# A nanobody against single-stranded DNA-binding protein from Leuconostoc litchii

The surface covered by this nanobody consisted mainly of strands, bordered by loops and a short stretch of helix. It offered exposed backbone for hydrogen bonding and nonpolar side chains interspersed with charged ones. The target was a single-stranded DNA-binding protein from Leuconostoc litchii, possibly just one domain of it. All structures and binding outcomes here were predicted by a model, and none was measured experimentally.

Target sequence: MNISQEAVKRVNSVEPGTEFTVKDLFTGIEWYSFLNNQRLSADKVFLDLVESGQVPNVSALGKKIRNKHFYLKN

Starting nanobody: DVQLVESGGGLVQAGGSLRVSCAASGRTSDILRMGWFRQAPGKEREFVAAIYPSTGAPYYADSVKGRFTISRDSAKNTVYLQMNSLKPEDTAVYYCAARRYTGGMTNVYTVNYDYWGQGTQVTVSS

Predicted starting complex, target first:
């Protein structure tokens, strides 16, 4: 699974006003099935996509808590 | 481990203005957003406004849009609510609240906040 591409698809279902991390877009079973380097790569790639305007209606909140970036669905 | 202290409440005439402040102290690094809620006698606590301290991006309830402005001073860990064109219906105890990340999705408009101040009374006379 391409985690960052799947995340872009899943944010389409997120209700406006929702705060989330990339991890929040996946179930615990899915997230635990990913290799750690896959999670780290997906986190970085998703941030790059958001900051370049390639994820519609999603803003980066500019805050990293516990090594996670936070986003807002607009 | 986070303390919120409101100040600036008082009595004001309808059409007037008032500014309330909320100072955050303690372990503030985990705070994702801060907000203001209010509770009038006999009513449920309702959302007023929220701000993300990291970006300064504000969010408002429809009932206060255009009249209230939330802002921050990031150097002081302080959030302000400027209330203009006050109405008797704005009379309430105003609570500052802070949300830290504890896992899962949350919504900026809900009462799902982790820390609350003691509140400050705002009374708008006709």
């Amino acid at each position: 699974m391409n985690i960052s591409q799947e995340a872009v698809k899943r944010v389409n279902s997120v209700e406006p006003g929702t705060e989330f991390t990339v991890k929040d877009l996946f179930t615990g079973i899915e997230w635990y099935s990913f290799l750690n380097n896959q999670r780290l790569s997906a986190d970085k790639v998703f941030l790059d996509l958001v900051e370049s305007g390639q994820v519609p209606n999603v803003s980066a909140l500019g805050k990293k808590i516990r090594n996670k970036h936070f986003y807002l669905k607009n | 481990d986070v303390q919120l202290v409101e100040s600036g409440g008082g009595l004001v005439q309808a059409g007037g203005s008032l500014r309330v402040s909320c100072a955050a102290s303690g372990r503030t690094s985990d705070i994702l957003r801060m907000g203001w809620f209010r509770q009038a006698p006999g009513k449920e606590r309702e959302f007023v406004a929220a701000i993300y301290p990291s970006t300064g991006a504000p969010y408002y309830a429809d009932s206060v849009k255009g009249r209230f402005t939330i802002s921050r001073d990031s150097a002081k860990n302080t959030v302000y609510l400027q209330m203009n064109s006050l109405k008797p219906e704005d009379t309430a105890v105003y609570y500052c609240a802070a949300r830290r990340y504890t896992g899962g999705m949350t919504n900026v408009y809900t009462v799902n906040y982790d820390y609350w101040g003691q509140g400050t009374q705002v009374t708008v006379s006709s």

Residues are numbered sequentially along each chain, without an antibody numbering scheme. Initially, the nanobody's CDR3 loop ran alongside target Gly17 to Glu19, CDR2 covered Leu61 and Leu72, and CDR1 reached Glu19, Lys63 and Phe70. Every edit was made in the binder, and each variant was compared with the template, the best design up to that point.

## M105F and T106L

These CDR3 edits were predicted to impair binding severely, and the model could not place the variant reliably. Binder Met105 had lain against target Thr18, Phe20, Asp24 and Leu25, while Thr106 hydrogen-bonded to Glu19. A rigid ring may have fitted poorly in place of flexible methionine, or leucine may have crowded the glutamate.

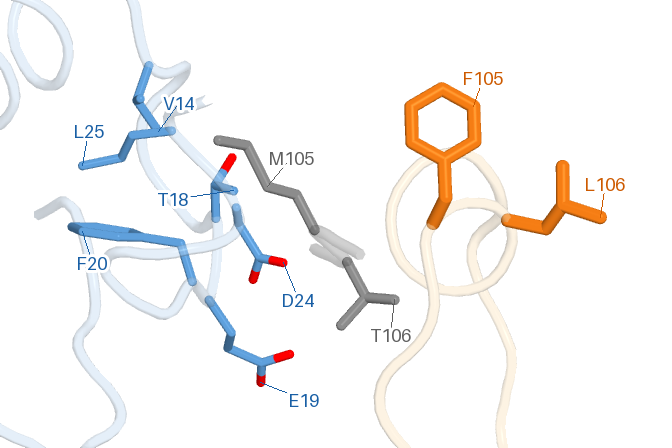
M105F and T106L laid onto the template's pose near target Glu19, Phe20 and Leu25, with old side chains gray, new ones orange and target residues blue. In every panel, a dashed line is a polar contact in that particular model; the description keeps to bonds found in a majority of the models.

## S54T and T55I

This CDR2 pair was predicted to be neutral and was not kept. Binder Thr54 preserved serine's hydrogen bond to the target's Leu61 backbone but lost its contact with Lys63. Ile55 rested against Leu61, as threonine had.

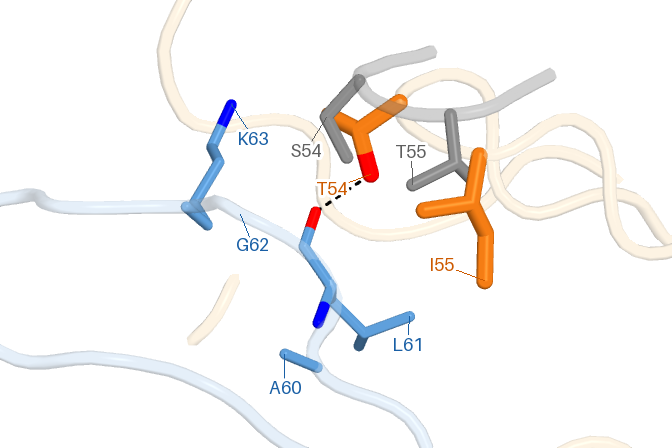
S54T and T55I beside target Leu61 and Lys63.

## Y52K and G104S

A large predicted loss followed these edits, with no dependable pose. In CDR2, binder Tyr52 had hydrogen-bonded to target Glu19 and covered Leu61 and Leu72. Lysine could in principle pair with the glutamate, but would probably cover the leucines poorly. In CDR3, Gly104 had only grazed Glu19 and Asp24, though serine might have restricted the loop's shape.

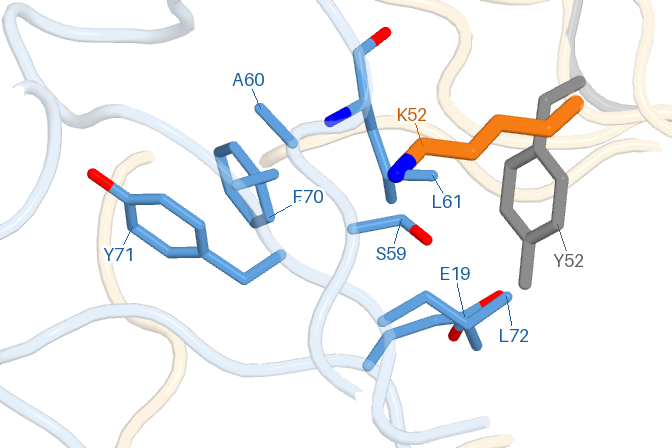
Y52K laid onto the template's pose among target Glu19, Leu61 and Leu72.

## S29T

S29T, in CDR1, left predicted binding essentially unchanged and was set aside. Binder residue 29 bonded to target Lys63 through its backbone, which either side chain allowed. A new contact between binder Asp30 and target Ile65 brought no evident benefit.

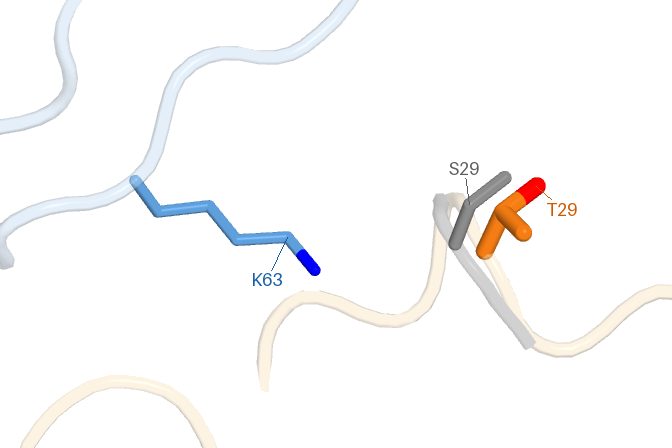
S29T next to target Lys63.

## T55V and Y109K

With these edits the nanobody was more likely to bind, by the model, and the variant became the template. Binder Val55 kept threonine's contact with target Leu61 while replacing a hydroxyl with a methyl group. In CDR3, Tyr109 had merely brushed Gly17, whereas Lys109 formed a salt bridge with Glu15 and a hydrogen bond to the Pro16 backbone. Binder Tyr59 also gained contact with Gly17. The new charge pair was a plausible cause, although neither edit was tested alone.

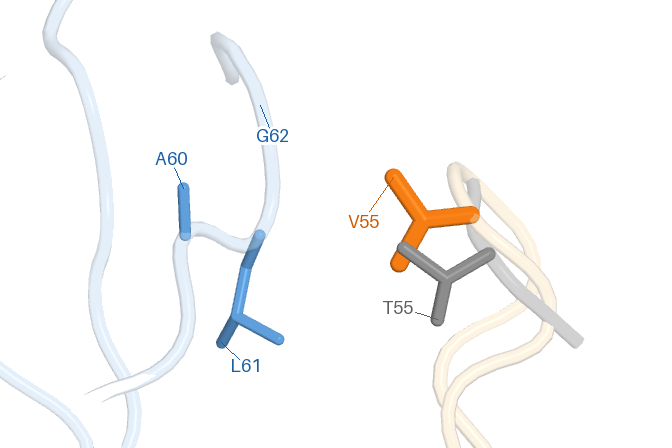
T55V beside target Leu61.

## Y59K and Y101R

The model rated this pair strongly unfavorable and found no convincing pose. Binder Tyr59, in CDR2, had contacted target Gly17 and Asn74 and bonded to the Gly17 backbone. Tyr101, in CDR3, had lain against Ile65 and Phe70. Exchanging both rings for flexible cations probably sacrificed packing and added positive charge near the target's lysines.

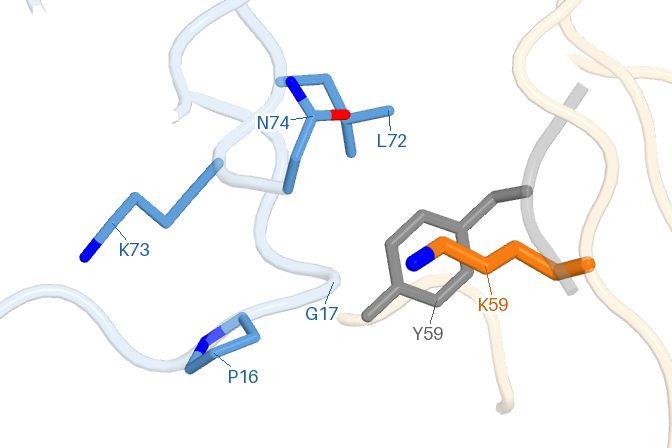
Y59K near target Gly17, Leu72 and Asn74.

## Y52K and M105G

This combination was predicted to be highly deleterious, leaving the binder's position uncertain. Glycine removed the side chain with which binder Met105 had reached target Phe20 and Leu25, while lysine again displaced the ring over Leu61 and Leu72. Both Y52K variants fared badly, but each carried another edit that could have been responsible.

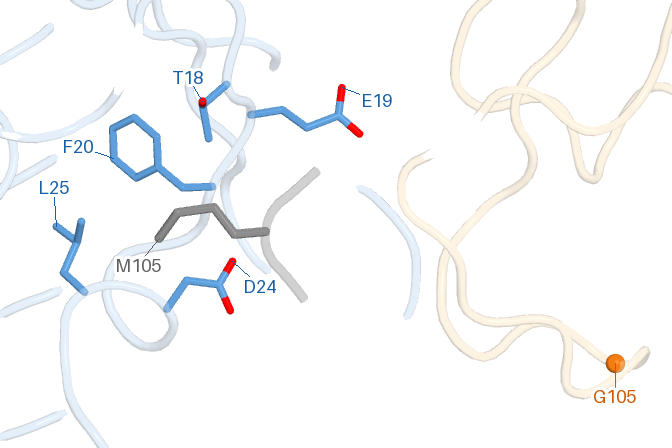
M105G laid onto the template's pose near target Phe20, Asp24 and Leu25.

## Y52F and T106S

Together these edits were computed to be favorable, and both were carried forward. Binder Phe52 retained tyrosine's packing with target Glu19, Leu61 and Leu72, and Ser106 retained the backbone-to-backbone bond with Glu19. Both positions lost their side-chain hydrogen bonds to that glutamate, which were thus apparently dispensable. The contacts did not explain the gain itself.

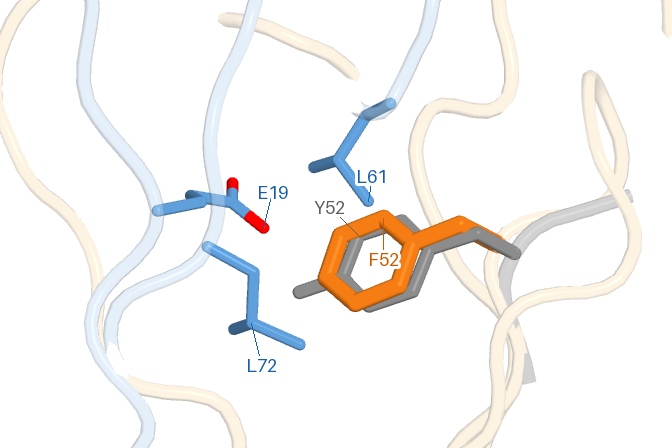
Y52F among target Glu19, Leu61 and Leu72.

## I31L and L32I

Neither gain nor loss was predicted for these CDR1 edits, so the template stood. Binder residue 31 made no lasting target contact in either form. Ile32 gave up leucine's contacts with target Glu19 and Phe70 for packing and a backbone hydrogen bond with Lys64, seemingly an even trade.

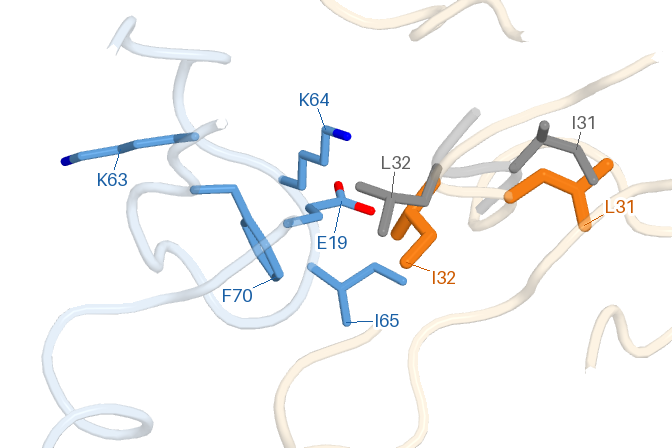
L32I and I31L near target Glu19, Lys64 and Phe70.

## I31W and L32V

This pair was also computed to be neutral and was dropped. Even tryptophan found no stable partner from binder position 31. Val32 stayed against target Glu19, lost Phe70, and touched and backbone-bonded to Lys64. Leucine's contact with Phe70 therefore seemed replaceable.

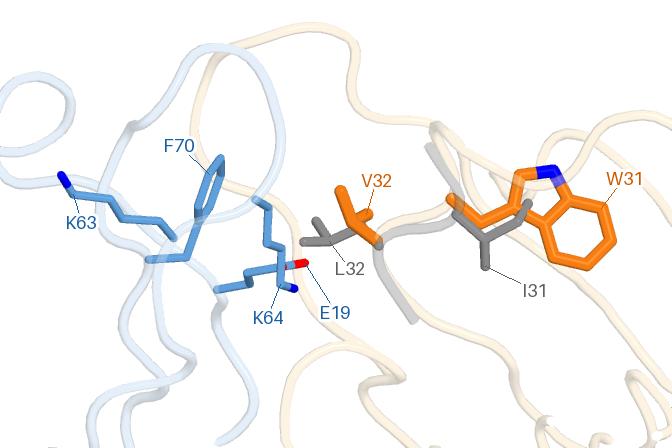
L32V and I31W near target Glu19, Lys64 and Phe70.

## S29R and Y101W

The variant with these edits was about as likely to bind as the template, by the model, and was not adopted. Binder Ser29 no longer engaged the target consistently, and neither did arginine. Trp101 kept tyrosine's contacts with target Ile65 and Phe70 and extended to Arg66 and Lys68. The site appeared to accommodate a larger ring without rewarding it.

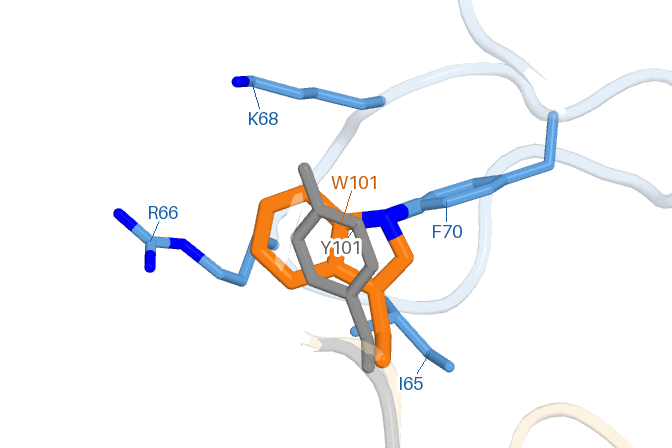
Y101W beside target Ile65, Arg66, Lys68 and Phe70.

## Y101H and N107S

These CDR3 edits were predicted to impair binding and were discarded. Binder His101, smaller and more polar than tyrosine, held on to target Ile65 but lost Phe70. Asn107 had hydrogen-bonded to Thr18 and the Pro16 backbone, whereas the shorter serine only skimmed Gly17 and Thr18. Either loss could have accounted for the result.

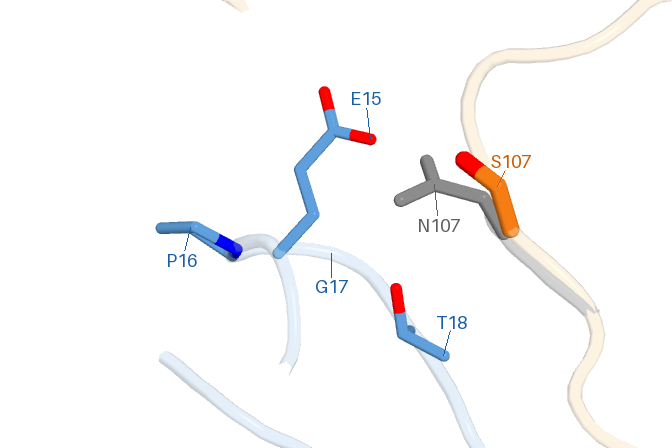
N107S near target Pro16, Gly17 and Thr18.

## L32S

This single edit brought a predicted gain and entered the template. Binder Leu32 had rested against target Glu19 and Phe70, whereas serine hydrogen-bonded to Glu19. Binder Asp30 gained a salt bridge with Lys63, and Tyr101 left Ile65 for Leu61 and Lys63, while Phe52 lost contact with Glu19 and Met105 with Phe20. A small hydroxyl probably suited the carboxylate better than leucine, isoleucine or valine had, and may have let the loops resettle.

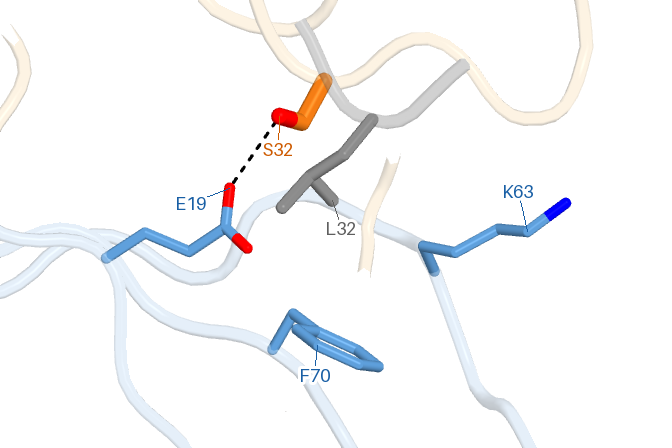
L32S near target Glu19, Lys63 and Phe70.

## M105L and N112D

The predicted loss from this CDR3 pair was large, and no trustworthy pose emerged. Binder Met105 had fitted among target Val14, Thr18, Asp24 and Leu25, while Asn112 had no regular partner. Leucine is similarly nonpolar but branched, so shape may have mattered here. An effect of the added charge at 112 could not be excluded.

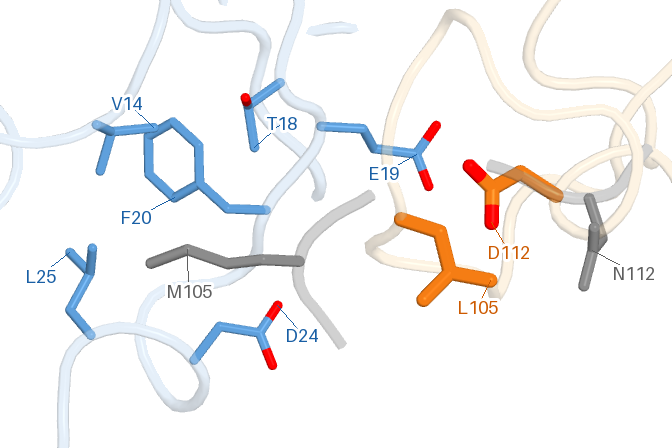
M105L and N112D laid onto the template's pose, with target Val14, Thr18, Asp24 and Leu25.

## S32R and R100E

These edits made the nanobody less likely to bind, by the model, and were not retained. Binder Arg32 replaced serine's hydrogen bond with a salt bridge to target Glu19 and also touched Phe70, but the bonds from binder Ser29 and Asp30 to Lys63 disappeared. In CDR3, Arg100 had lightly touched Glu19, whereas Glu100 made no persistent contact. Bulk at 32 may have displaced CDR1, or the charge reversal may have been unfavorable near Glu19.

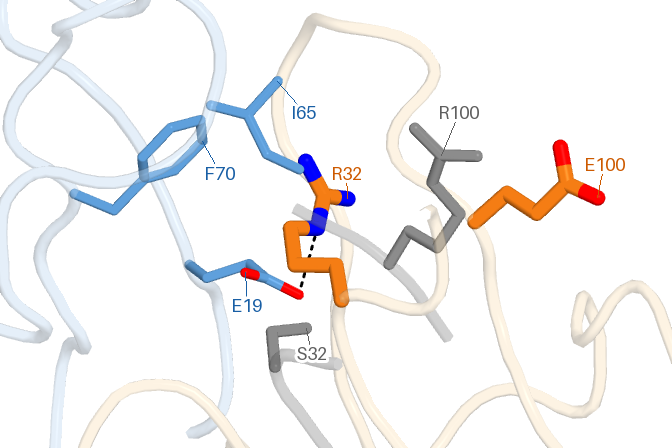
S32R and R100E near target Glu19, Ile65 and Phe70.

## Y101N and N107P

This pair was computed to be very unfavorable, and the binding pose became uncertain. Asparagine was probably too small and polar to replace binder Tyr101 against target Leu61, Lys63 and Phe70. Proline could not reproduce Asn107's hydrogen bonds to Pro16 and Thr18, and may also have distorted CDR3.

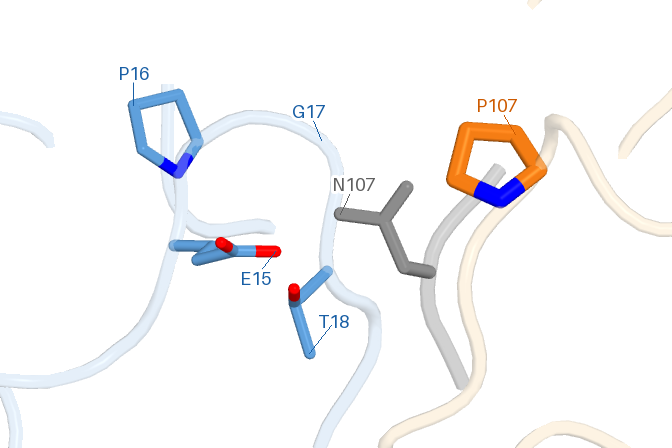
N107P laid onto the template's pose near target Pro16, Gly17 and Thr18.

## P58T and T110N

These edits, in CDR2 and CDR3 respectively, were predicted to be beneficial and were kept. Neither binder position contacted the target consistently before or after. Elsewhere, Tyr101 regained target Ile65, Lys109 recovered a salt bridge with Glu15 that had lapsed, and binder Arg33 lost its packing against Glu19. An indirect effect on loop shape was possible, but the contacts gave no clear cause.

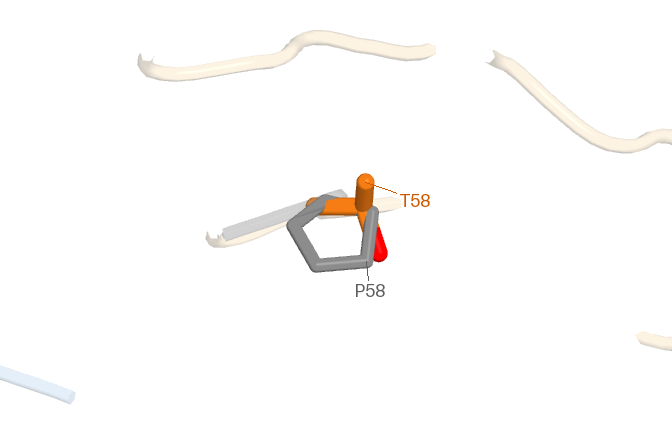
P58T, with no target residue close enough to be drawn.

## What the predictions favored on this surface

The best design carried L32S, Y52F, T55V, P58T, T106S, Y109K and T110N. By the model, it was far more likely to bind than the starting nanobody, and its interface was predicted with confidence.

Final nanobody: DVQLVESGGGLVQAGGSLRVSCAASGRTSDISRMGWFRQAPGKEREFVAAIFPSVGATYYADSVKGRFTISRDSAKNTVYLQMNSLKPEDTAVYYCAARRYTGGMSNVKNVNYDYWGQGTQVTVSS

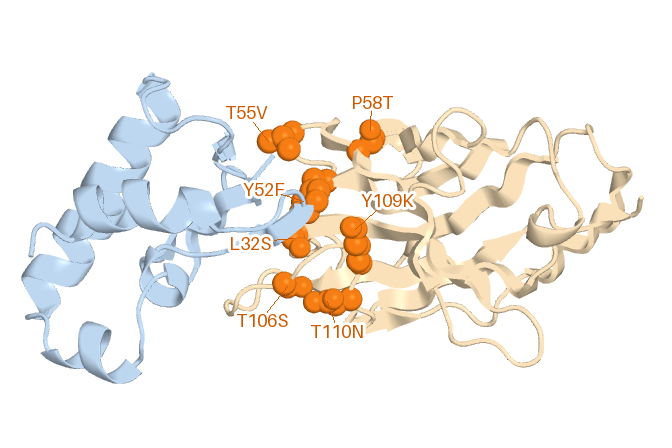
The final complex, with the target pale blue, the binder pale orange and side chains that differ from the start as orange spheres.

The predictions favored a CDR3 that paired its backbone with the target strand, binder Ser106 with Glu19 and Val108 with Gly17. Beside that pairing, they favored unbranched, nonpolar Met105 against target Val14, Thr18, Phe20 and Asp24, and Asn107 bonding to Pro16 and Thr18.

The nonpolar patch of target Leu61, Ile65, Phe70 and Leu72 was best served by aromatic rings at binder positions 52, 59 and 101, with valine at 55. Around it, the favored design matched charges, binder Asp30 with target Lys63, Arg33 with Glu19 and Lys109 with Glu15, and placed a small hydrogen-bond donor, Ser32, against Glu19.

The predictions argued against replacing Met105 or Asn107, exchanging those rings for charged or smaller polar residues, and combining arginine at 32 with glutamate at 100. Each of these warnings came from paired edits, so the cost of any one edit remained an inference.